A tyrosine in a loop of the target, an 8-oxo-dGTP diphosphatase from Actinomycetes, marked the site where a helical minibinder of 64 residues was docked. Nothing was tested at the bench: the structures and the changes in binding were all computed.

Target sequence: MGDLLHTADADGITKHVVGAVIPNTDGKVLLLHRTADDYLGGLWELPSGGVDEGETLTQALHREVAEETGLTVTEIGTYLGHFDYRSKSGKKTRQFNFTATTTHESDAVKLTEHDAHLWADHTEQEQVSSAVQTILATWRQEGA

Starting binder: SRELERRVRALNAELDRLSDEFLALGNNTGGRDALLARVARMLAAAPSKVEKQIIYDFIYFHTT

Predicted structure:
């Protein structure tokens, strides 16, 4: 975990984001739908968010999943890799992605910033960015 | 194909220019919305799945 942040700093990253791949017992993955963007009919993404000052990646992941979905992370699993982008503020951003196990009550999802959620099958997972599609493909390969 | 590769290269160059425009607009919400609407029209007109995905990613990351 500390090596990931050190490497990101050396690569010129100035904003850190964590993303969670949360499978259910059927092997579907939780995706969230972004609000207030009428350009595309909506955007689907992983539960994700910025790392606050003084947080570790795991602390941020617990907090963001709880804030965005109401689910409690009971275990952070495999690191699935990262992808880089420029945020809307122009900052060089790295998103670090992990599997996460949550409390297993799927009906407990309570959204705060998103307008819908989906327990997505393989086909539905194609609705995300190509970067997230690569992360999901990595997860599927490691689950085989 | 060579034609698709040429179009993708041209698309990426145009999106790089638009990314610079987004940065220049900063907190100008109206200007950013106008640019996003323009890019959404590019997505609707894109002839291939590859080009649509590239434009989708652009919109996604400029709204994140």
């Amino acid at each position: 975990m500390g090596d990931l942040l050190h490497t990101a700093d050396a690569d010129g990253i100035t904003k850190h984001v964590v993303g969670a791949v949360i499978p259910n017992t059927d092997g579907k993955v939780l995706l969230l739908h972004r609000t207030a963007d009428d350009y595309l009919g909506g955007l689907w993404e992983l539960p994700s968010g910025g790392v606050d000052e003084g947080e570790t990646l795991t602390q941020a992941l617990h907090r963001e999943v709880a804030e965005e979905t109401g689910l409690t992370v009971t275990e952070i699993g495999t690191y699935l890799g990262h992808f880089d982008y420029r945020s809307k503020s122009g900052k060089k951003t790295r998103q670090f992605n992990f599997t996460a196990t949550t409390t297993h009550e799927s009906d407990a999802v309570k959204l705060t910033e998103h307008d819908a959620h989906l327990w997505a099958d393989h086909t539905e997972q194609e609705q995300v960015s190509s970067a997230v599609q690569t992360i999901l493909a990595t997860w599927r390969q490691e689950g085989a | 194909s060579r034609e698709l590769e040429r179009r993708v290269r041209a698309l990426n160059a145009e999106l790089d220019r638009l990314s610079d425009e987004f940065l220049a607009l900063g907190n100008n919400t109206g200007g950013r919305d106008a640019l996003l609407a323009r890019v959404a029209r590019m997505l609707a007109a894109a002839p291939s799945k590859v080009e649509k995905q590239i434009i989708y990613d652009f919109i996604y990351f400029h709204t994140t």

The binder's second helix rested on that tyrosine, Tyr39, and its neighbour Leu40. The third helix and the tail ran from the target's Gln127–Gln133 stretch to its Arg34 and Lys88. Each variant was made from the current lead, at first the starting binder, and compared with it.

The first variant had methionine in place of Tyr56, a third-helix residue that lay against target Leu40, Leu43, Val128 and Ser129 and hydrogen-bonded to the Gln127 backbone. Computed binding went down. No reliable pose emerged, but a flexible thioether probably could not substitute for a ring tipped with a hydroxyl.

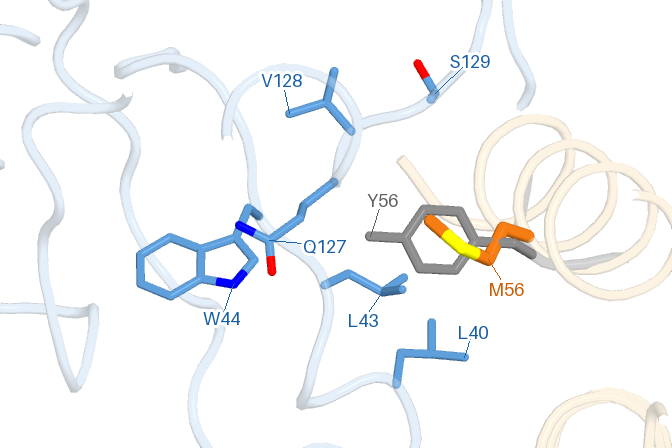
Methionine (orange) in place of binder Tyr56 (gray), with target residues including Leu43, Gln127 and Val128 in blue. Each close-up shows one of several predicted models, with close polar atoms joined by dashes; the description keeps to bonds found in a majority of the models.

Next came methionine in place of Asp57, which touched target Ser129 and hydrogen-bonded to both the backbone and side chain of Ser130. Computed binding went down sharply, and the binder's placement became uncertain. A carboxylate likely suits this spot, where a target helix begins, because it accepts hydrogen bonds far better than methionine.

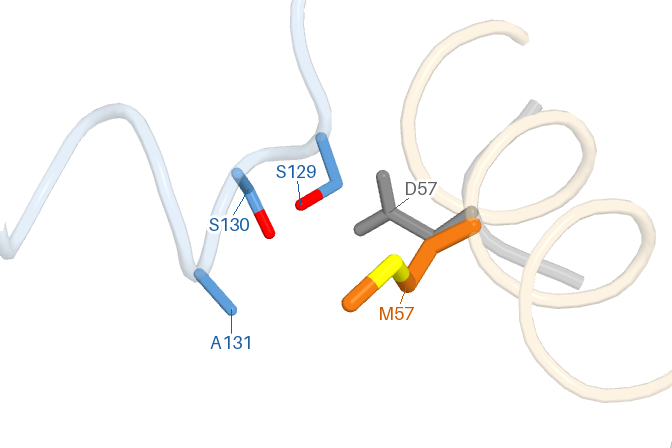
Methionine in place of binder Asp57, overlaid on the earlier pose, by target Ser129 and Ser130.

On the second helix, methionine was tried in place of the binder's Leu43, which leaned on target Leu40. Computed binding held about level, and the replacement was not kept. Methionine only grazed Leu40, suggesting that little depended on the leucine's contact.

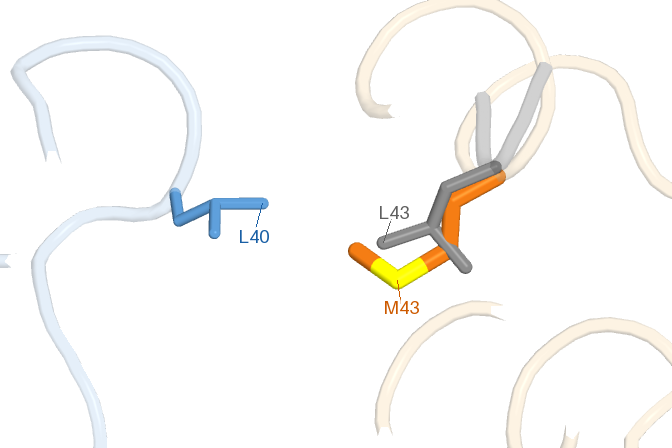
Methionine in place of binder Leu43, beside target Leu40.

One variant combined histidine in place of Gln53 with leucine in place of Tyr56. The glutamine had touched target Ser130 and hydrogen-bonded to Gln133, close to the tyrosine's seat on Val128 and Ser129. Computed binding went far down. There was no dependable pose; lost hydrogen bonds at either position could have contributed.

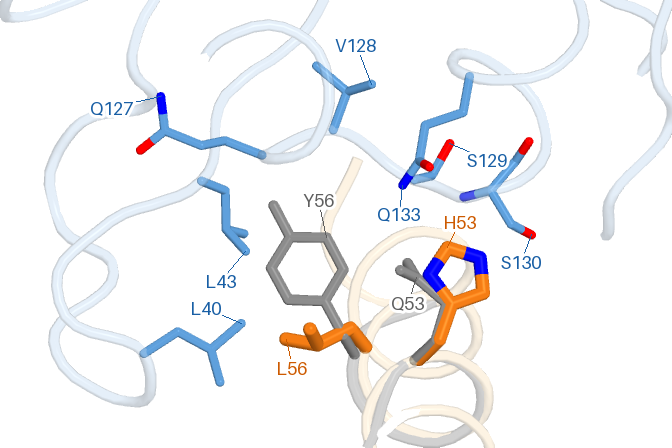
Histidine and leucine in place of binder Gln53 and Tyr56, overlaid on the earlier pose, near target Gln127, Ser130 and Gln133.

Another paired tyrosine in place of Leu23 with alanine in place of Phe61. The leucine, on the first helix, had just reached target Gly90, while the phenylalanine lay on target Phe83, Tyr85 and Ser129. Computed binding went up, and both replacements entered the current lead. Tyr23 lay against target Arg86 and Gly90 and hydrogen-bonded to the backbone of Arg86 and Ser87, while Ala61 made only faint contact. Binder Arg32 also gained a bond to the target's Lys88 backbone. The new hold on this strand plausibly outweighed the lost ring, though neither replacement was tested alone.

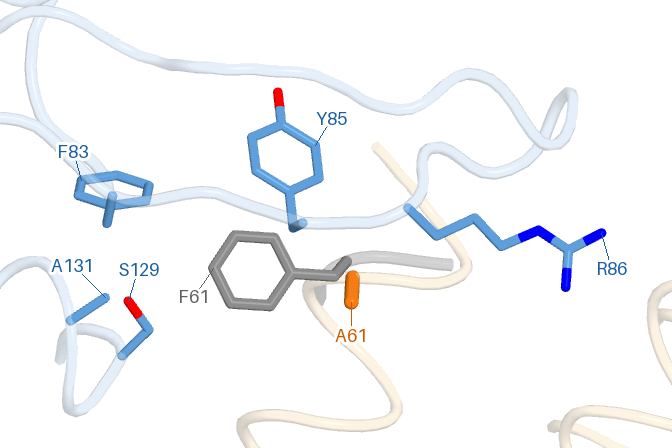
Alanine in place of binder Phe61, near target Phe83, Tyr85 and Ser129.

Leucine was then put in place of Thr63, whose backbone hydrogen-bonded to target Arg34. This sent computed binding down. The leucine met target Leu43, but the Arg34 bond disappeared, as did the contacts of binder Tyr60 with target Ser129 and binder Thr64 with target Tyr85. The larger side chain may have displaced the binder's tail.

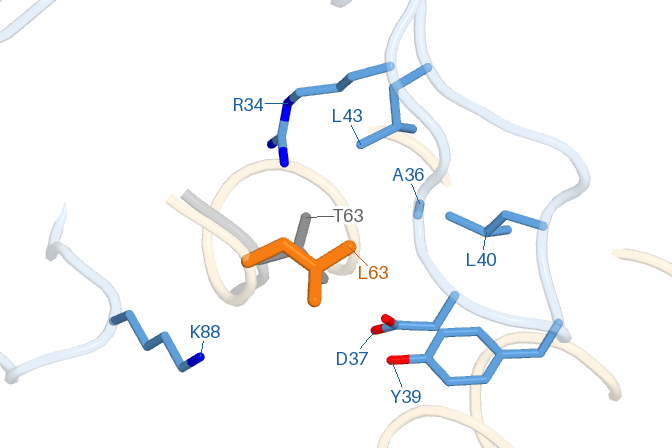
Leucine in place of binder Thr63, among target Arg34, Tyr39 and Leu43.

The next variant carried phenylalanine in place of Tyr56 and leucine in place of Ile59. In the current lead, the tyrosine hydrogen-bonded to the backbone of target Trp44 and Gln127, and the isoleucine touched target Leu40. Computed binding went down. Both new residues kept their predecessors' packing, but those hydrogen bonds were gone, and binder Leu36 left target Tyr39. The missing hydroxyl was the likeliest cause, although position 59 may have shared in it.

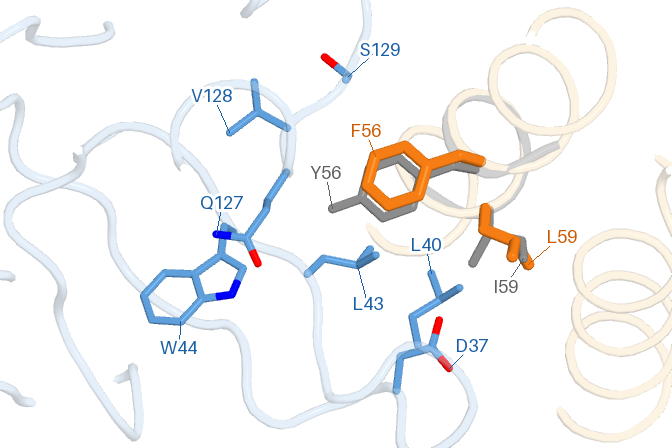
Phenylalanine and leucine in place of binder Tyr56 and Ile59, with target Leu40, Trp44 and Gln127.

Glutamate in place of Asp33 was tried with tyrosine in place of Lys49. The aspartate had brushed target Tyr39, and the lysine had formed a salt bridge with target Glu126. Computed binding went down steeply, leaving no trustworthy pose. Tyrosine cannot supply the bridge's positive charge, which may have mattered, but so may the longer acid at 33.

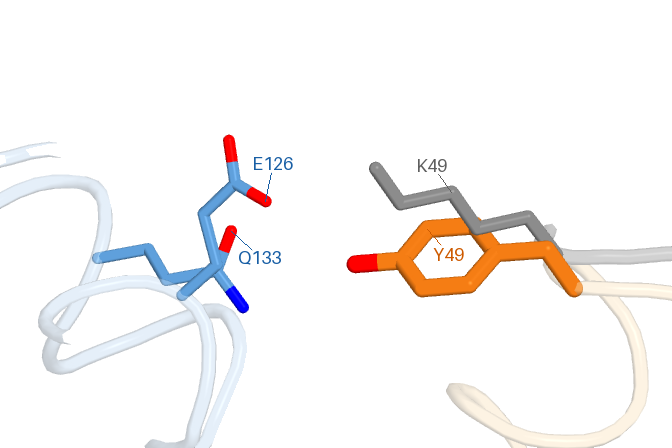
Tyrosine in place of binder Lys49, near target Glu126 and Gln133.

Threonine in place of Ala40 came with serine in place of Tyr60. The alanine had sat on target Tyr39; the tyrosine had touched target Leu43, Glu45 and Ser129, with a hydrogen bond to Glu45. Computed binding went down by a wide margin. Thr40 still met Tyr39, Ser60 hardly reached the target, and binder Gln53 and Asp57 lost their packing against target Ser130. Crowding by the branched threonine and uncompensated loss of the ring were both possible causes.

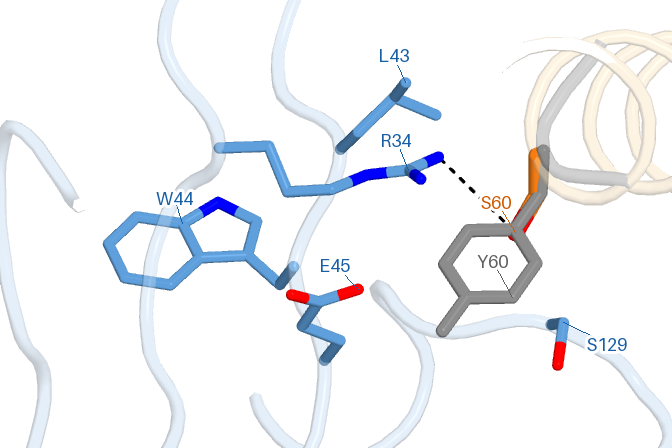
Serine in place of binder Tyr60, with target Leu43, Glu45 and Ser129.

A further pair was tyrosine in place of Phe22, which lay against target Lys88, and glutamine in place of Thr63, the partner of target Arg34. Computed binding went a long way down. The complex could not be modelled with confidence, so the cause stayed unresolved.

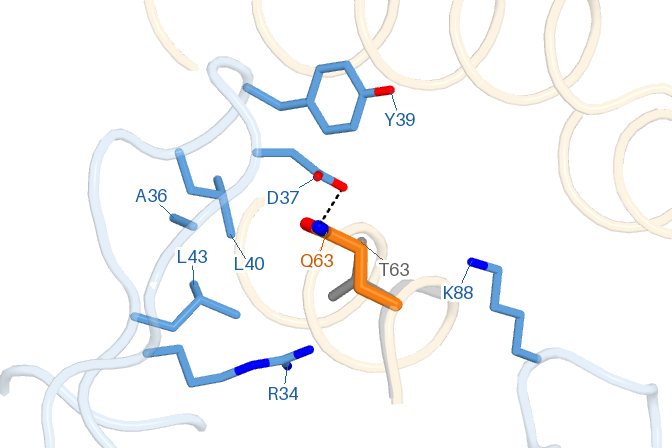
Glutamine in place of binder Thr63, near target Arg34, Ala36 and Lys88.

Tyrosine was tested alone in place of Asp33, which lightly touched target Tyr39. Computed binding went down heavily. The new ring did settle against Tyr39, while binder Asp57 lost its packing on target Ser130. These contacts did not readily explain so large a drop.

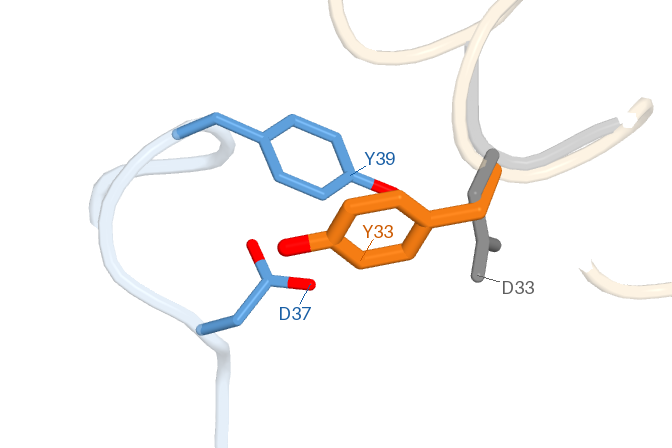
Tyrosine in place of binder Asp33, beside target Asp37 and Tyr39.

Threonine was put in place of Gln53, which in the current lead touched target Ser130 and hydrogen-bonded to Gln133 and the Val128 backbone. The replacement drove computed binding far down. Threonine made neither bond and scarcely met Ser130. The binder's Lys49 also lost its salt bridge, and its Tyr56 lost contacts with target Trp44 and Val128. Though polar, threonine was apparently too short to span the gap.

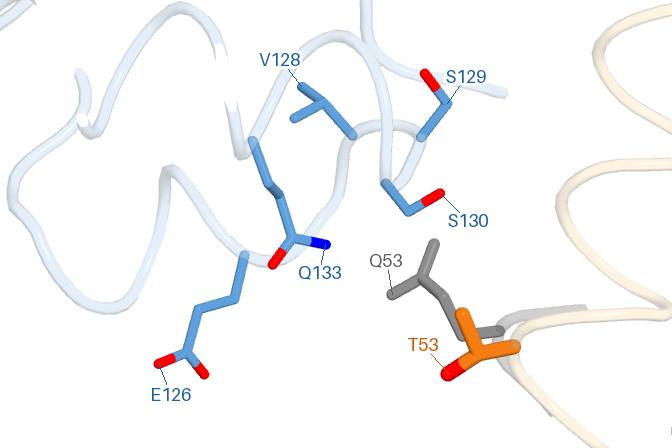
Threonine in place of binder Gln53, with target Val128, Ser130 and Gln133.

Tyrosine in place of Phe22 returned, now with glutamate in place of Tyr56, altering the rings that met target Lys88 and target Leu43, respectively. Computed binding went down sharply, with no convincing pose. Burying a charge beside leucine and valine was probably costly, though the effect of Tyr22 could not be separated.

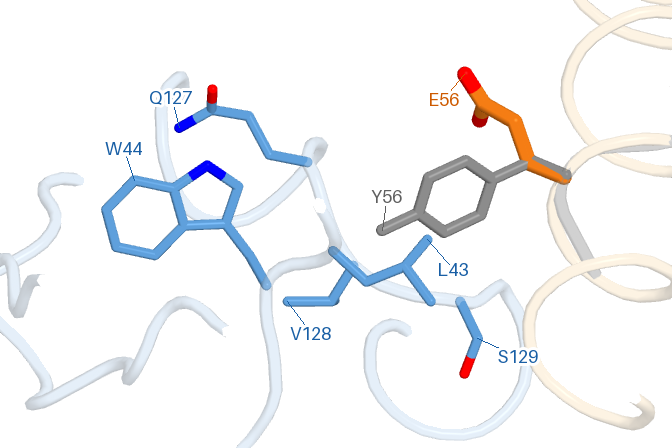
Glutamate in place of binder Tyr56, overlaid on the earlier pose, among target Leu43, Trp44 and Val128.

On the first helix, methionine in place of Phe22 was combined with phenylalanine in place of Tyr23. The old rings had covered target Lys88, Arg86 and Gly90. Computed binding went far down, and the binder had no well-defined position. Phenylalanine lacks the hydroxyl for bonding to the target's Arg86 and Ser87 backbone, and methionine may have fitted Lys88 less well.

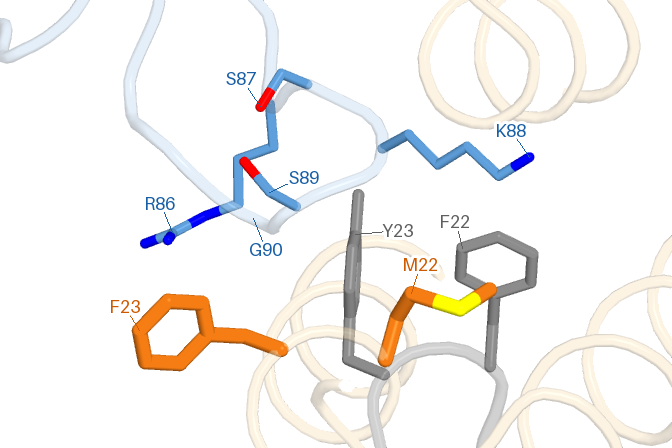
Methionine and phenylalanine in place of binder Phe22 and Tyr23, along target Arg86 to Gly90.

Arginine was tried in place of the binder's Leu43, which by then only skimmed target Leu40. Computed binding went up, making this variant the current lead. Arginine lay against Leu40, as did binder Tyr56, and binder Asp33 gained a hydrogen bond to target Tyr39. Arginine's long stem can cover a nonpolar surface while its charge stays in water, which may have suited this edge of the site.

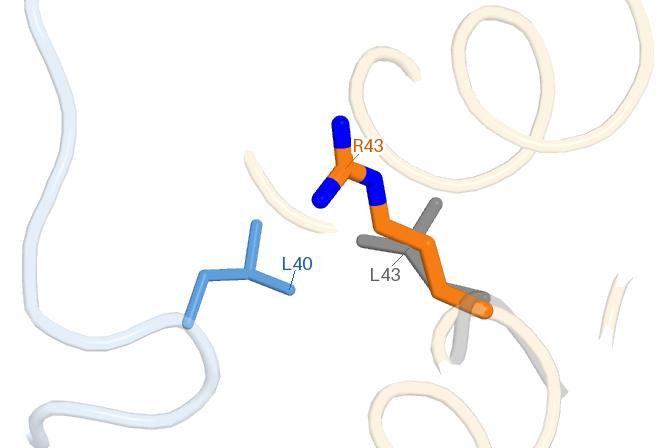
Arginine in place of binder Leu43, beside target Leu40.

Leucine in place of Gln53 was paired with tryptophan in place of Thr63. The glutamine had bonded to target Val128 and Gln133, while the threonine bonded to target Arg34 and touched Tyr39. Computed binding went down greatly. No pose was reliable, but neither new side chain seemed able to reproduce the old hydrogen bonds.

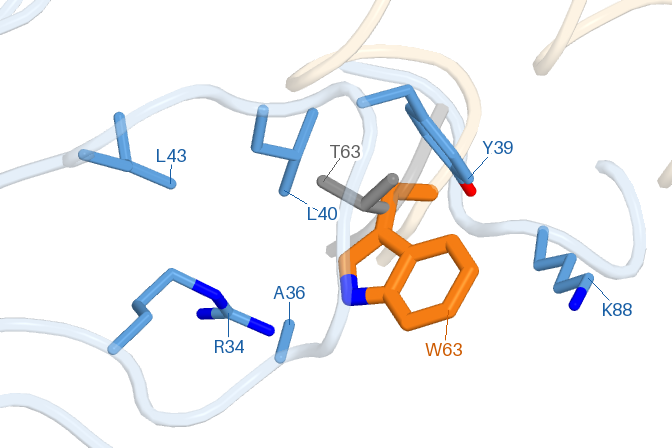
Tryptophan in place of binder Thr63, near target Arg34, Tyr39 and Leu43.

Asparagine was then tried in place of Phe22, the ring against target Lys88. Down went computed binding. Asparagine made no lasting contact with the target, suggesting that a large nonpolar face was useful for covering the lysine's hydrocarbon stem.

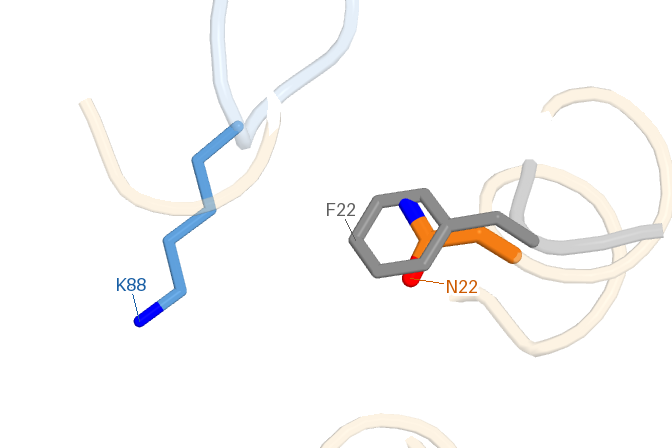
Asparagine in place of binder Phe22, beside target Lys88.

Tryptophan in place of Leu36 came with threonine in place of Tyr60. The leucine had rested on target Tyr39, and the tyrosine on target Leu43, Ser129 and its hydrogen-bond partner Glu45. Computed binding went up, and both replacements were kept. Trp36 spread across target Asp37, Tyr39 and Leu40, whereas Thr60 made only glancing contacts. Binder Tyr56, Ile59 and Ala61 gained packing on target Gln127, Leu43 and Tyr85, respectively, while binder Arg32 and Asp33 lost their hydrogen bonds and Arg43 its packing. Broader coverage of the loop and a resettled third helix may have made up for the lost tyrosine, but neither replacement could be credited alone.

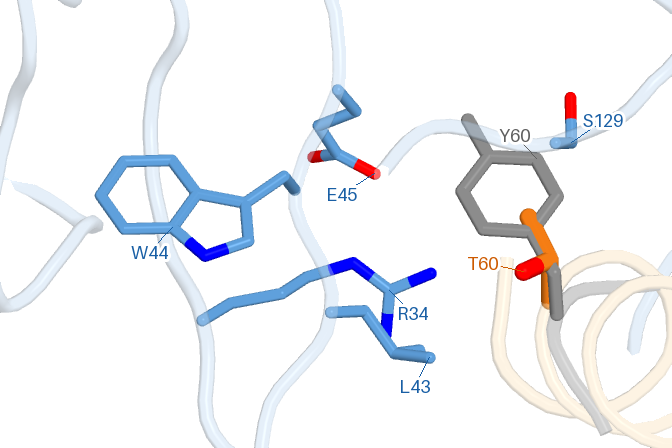
Threonine in place of binder Tyr60, with target Arg34, Leu43, Glu45 and Ser129.

That variant was the best overall, carrying Tyr23, Trp36, Arg43, Thr60 and Ala61. Its computed binding stood far above the starting binder's, and its interface was predicted with confidence.

Final binder: SRELERRVRALNAELDRLSDEFYALGNNTGGRDALWARVARMRAAAPSKVEKQIIYDFITAHTT

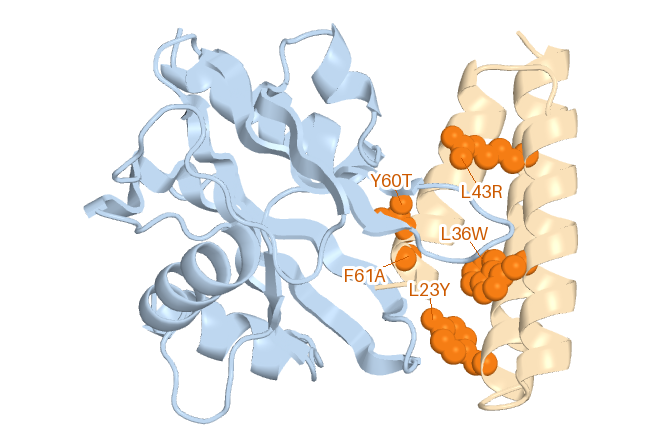
The whole final complex, with the target pale blue, the binder pale orange and side chains that differ from the start as orange spheres.

The predictions favored a binder that reached the target's backbone with polar side chains. On the third helix, this meant tyrosine at 56 for target Trp44 and Gln127, aspartate at 57 for Ser130, and the long amide of glutamine at 53 for Val128 and the Gln133 side chain. On the first helix, they favored tyrosine at 23 against target Arg86 and Ser87, and phenylalanine at 22 over Lys88. The target's Tyr39 loop was best covered by a design with tryptophan at 36 beside alanines at 37 and 40. Threonine at 63 suited target Arg34, and lysine at 49 paired with target Glu126, although the evidence at 23, 36 and 49 came only from double replacements. Arginine was preferred at 43 when introduced, and small residues at 60 and 61 were acceptable alongside new aromatic ones elsewhere.

The predictions argued against shortening the binder's Gln53, removing the hydroxyl of its Tyr23 or Tyr56, making 57 nonpolar, making 22 small and polar, or enlarging 33 or 63. At those last two positions, computed binding went down even when the larger side chain gained packing of its own.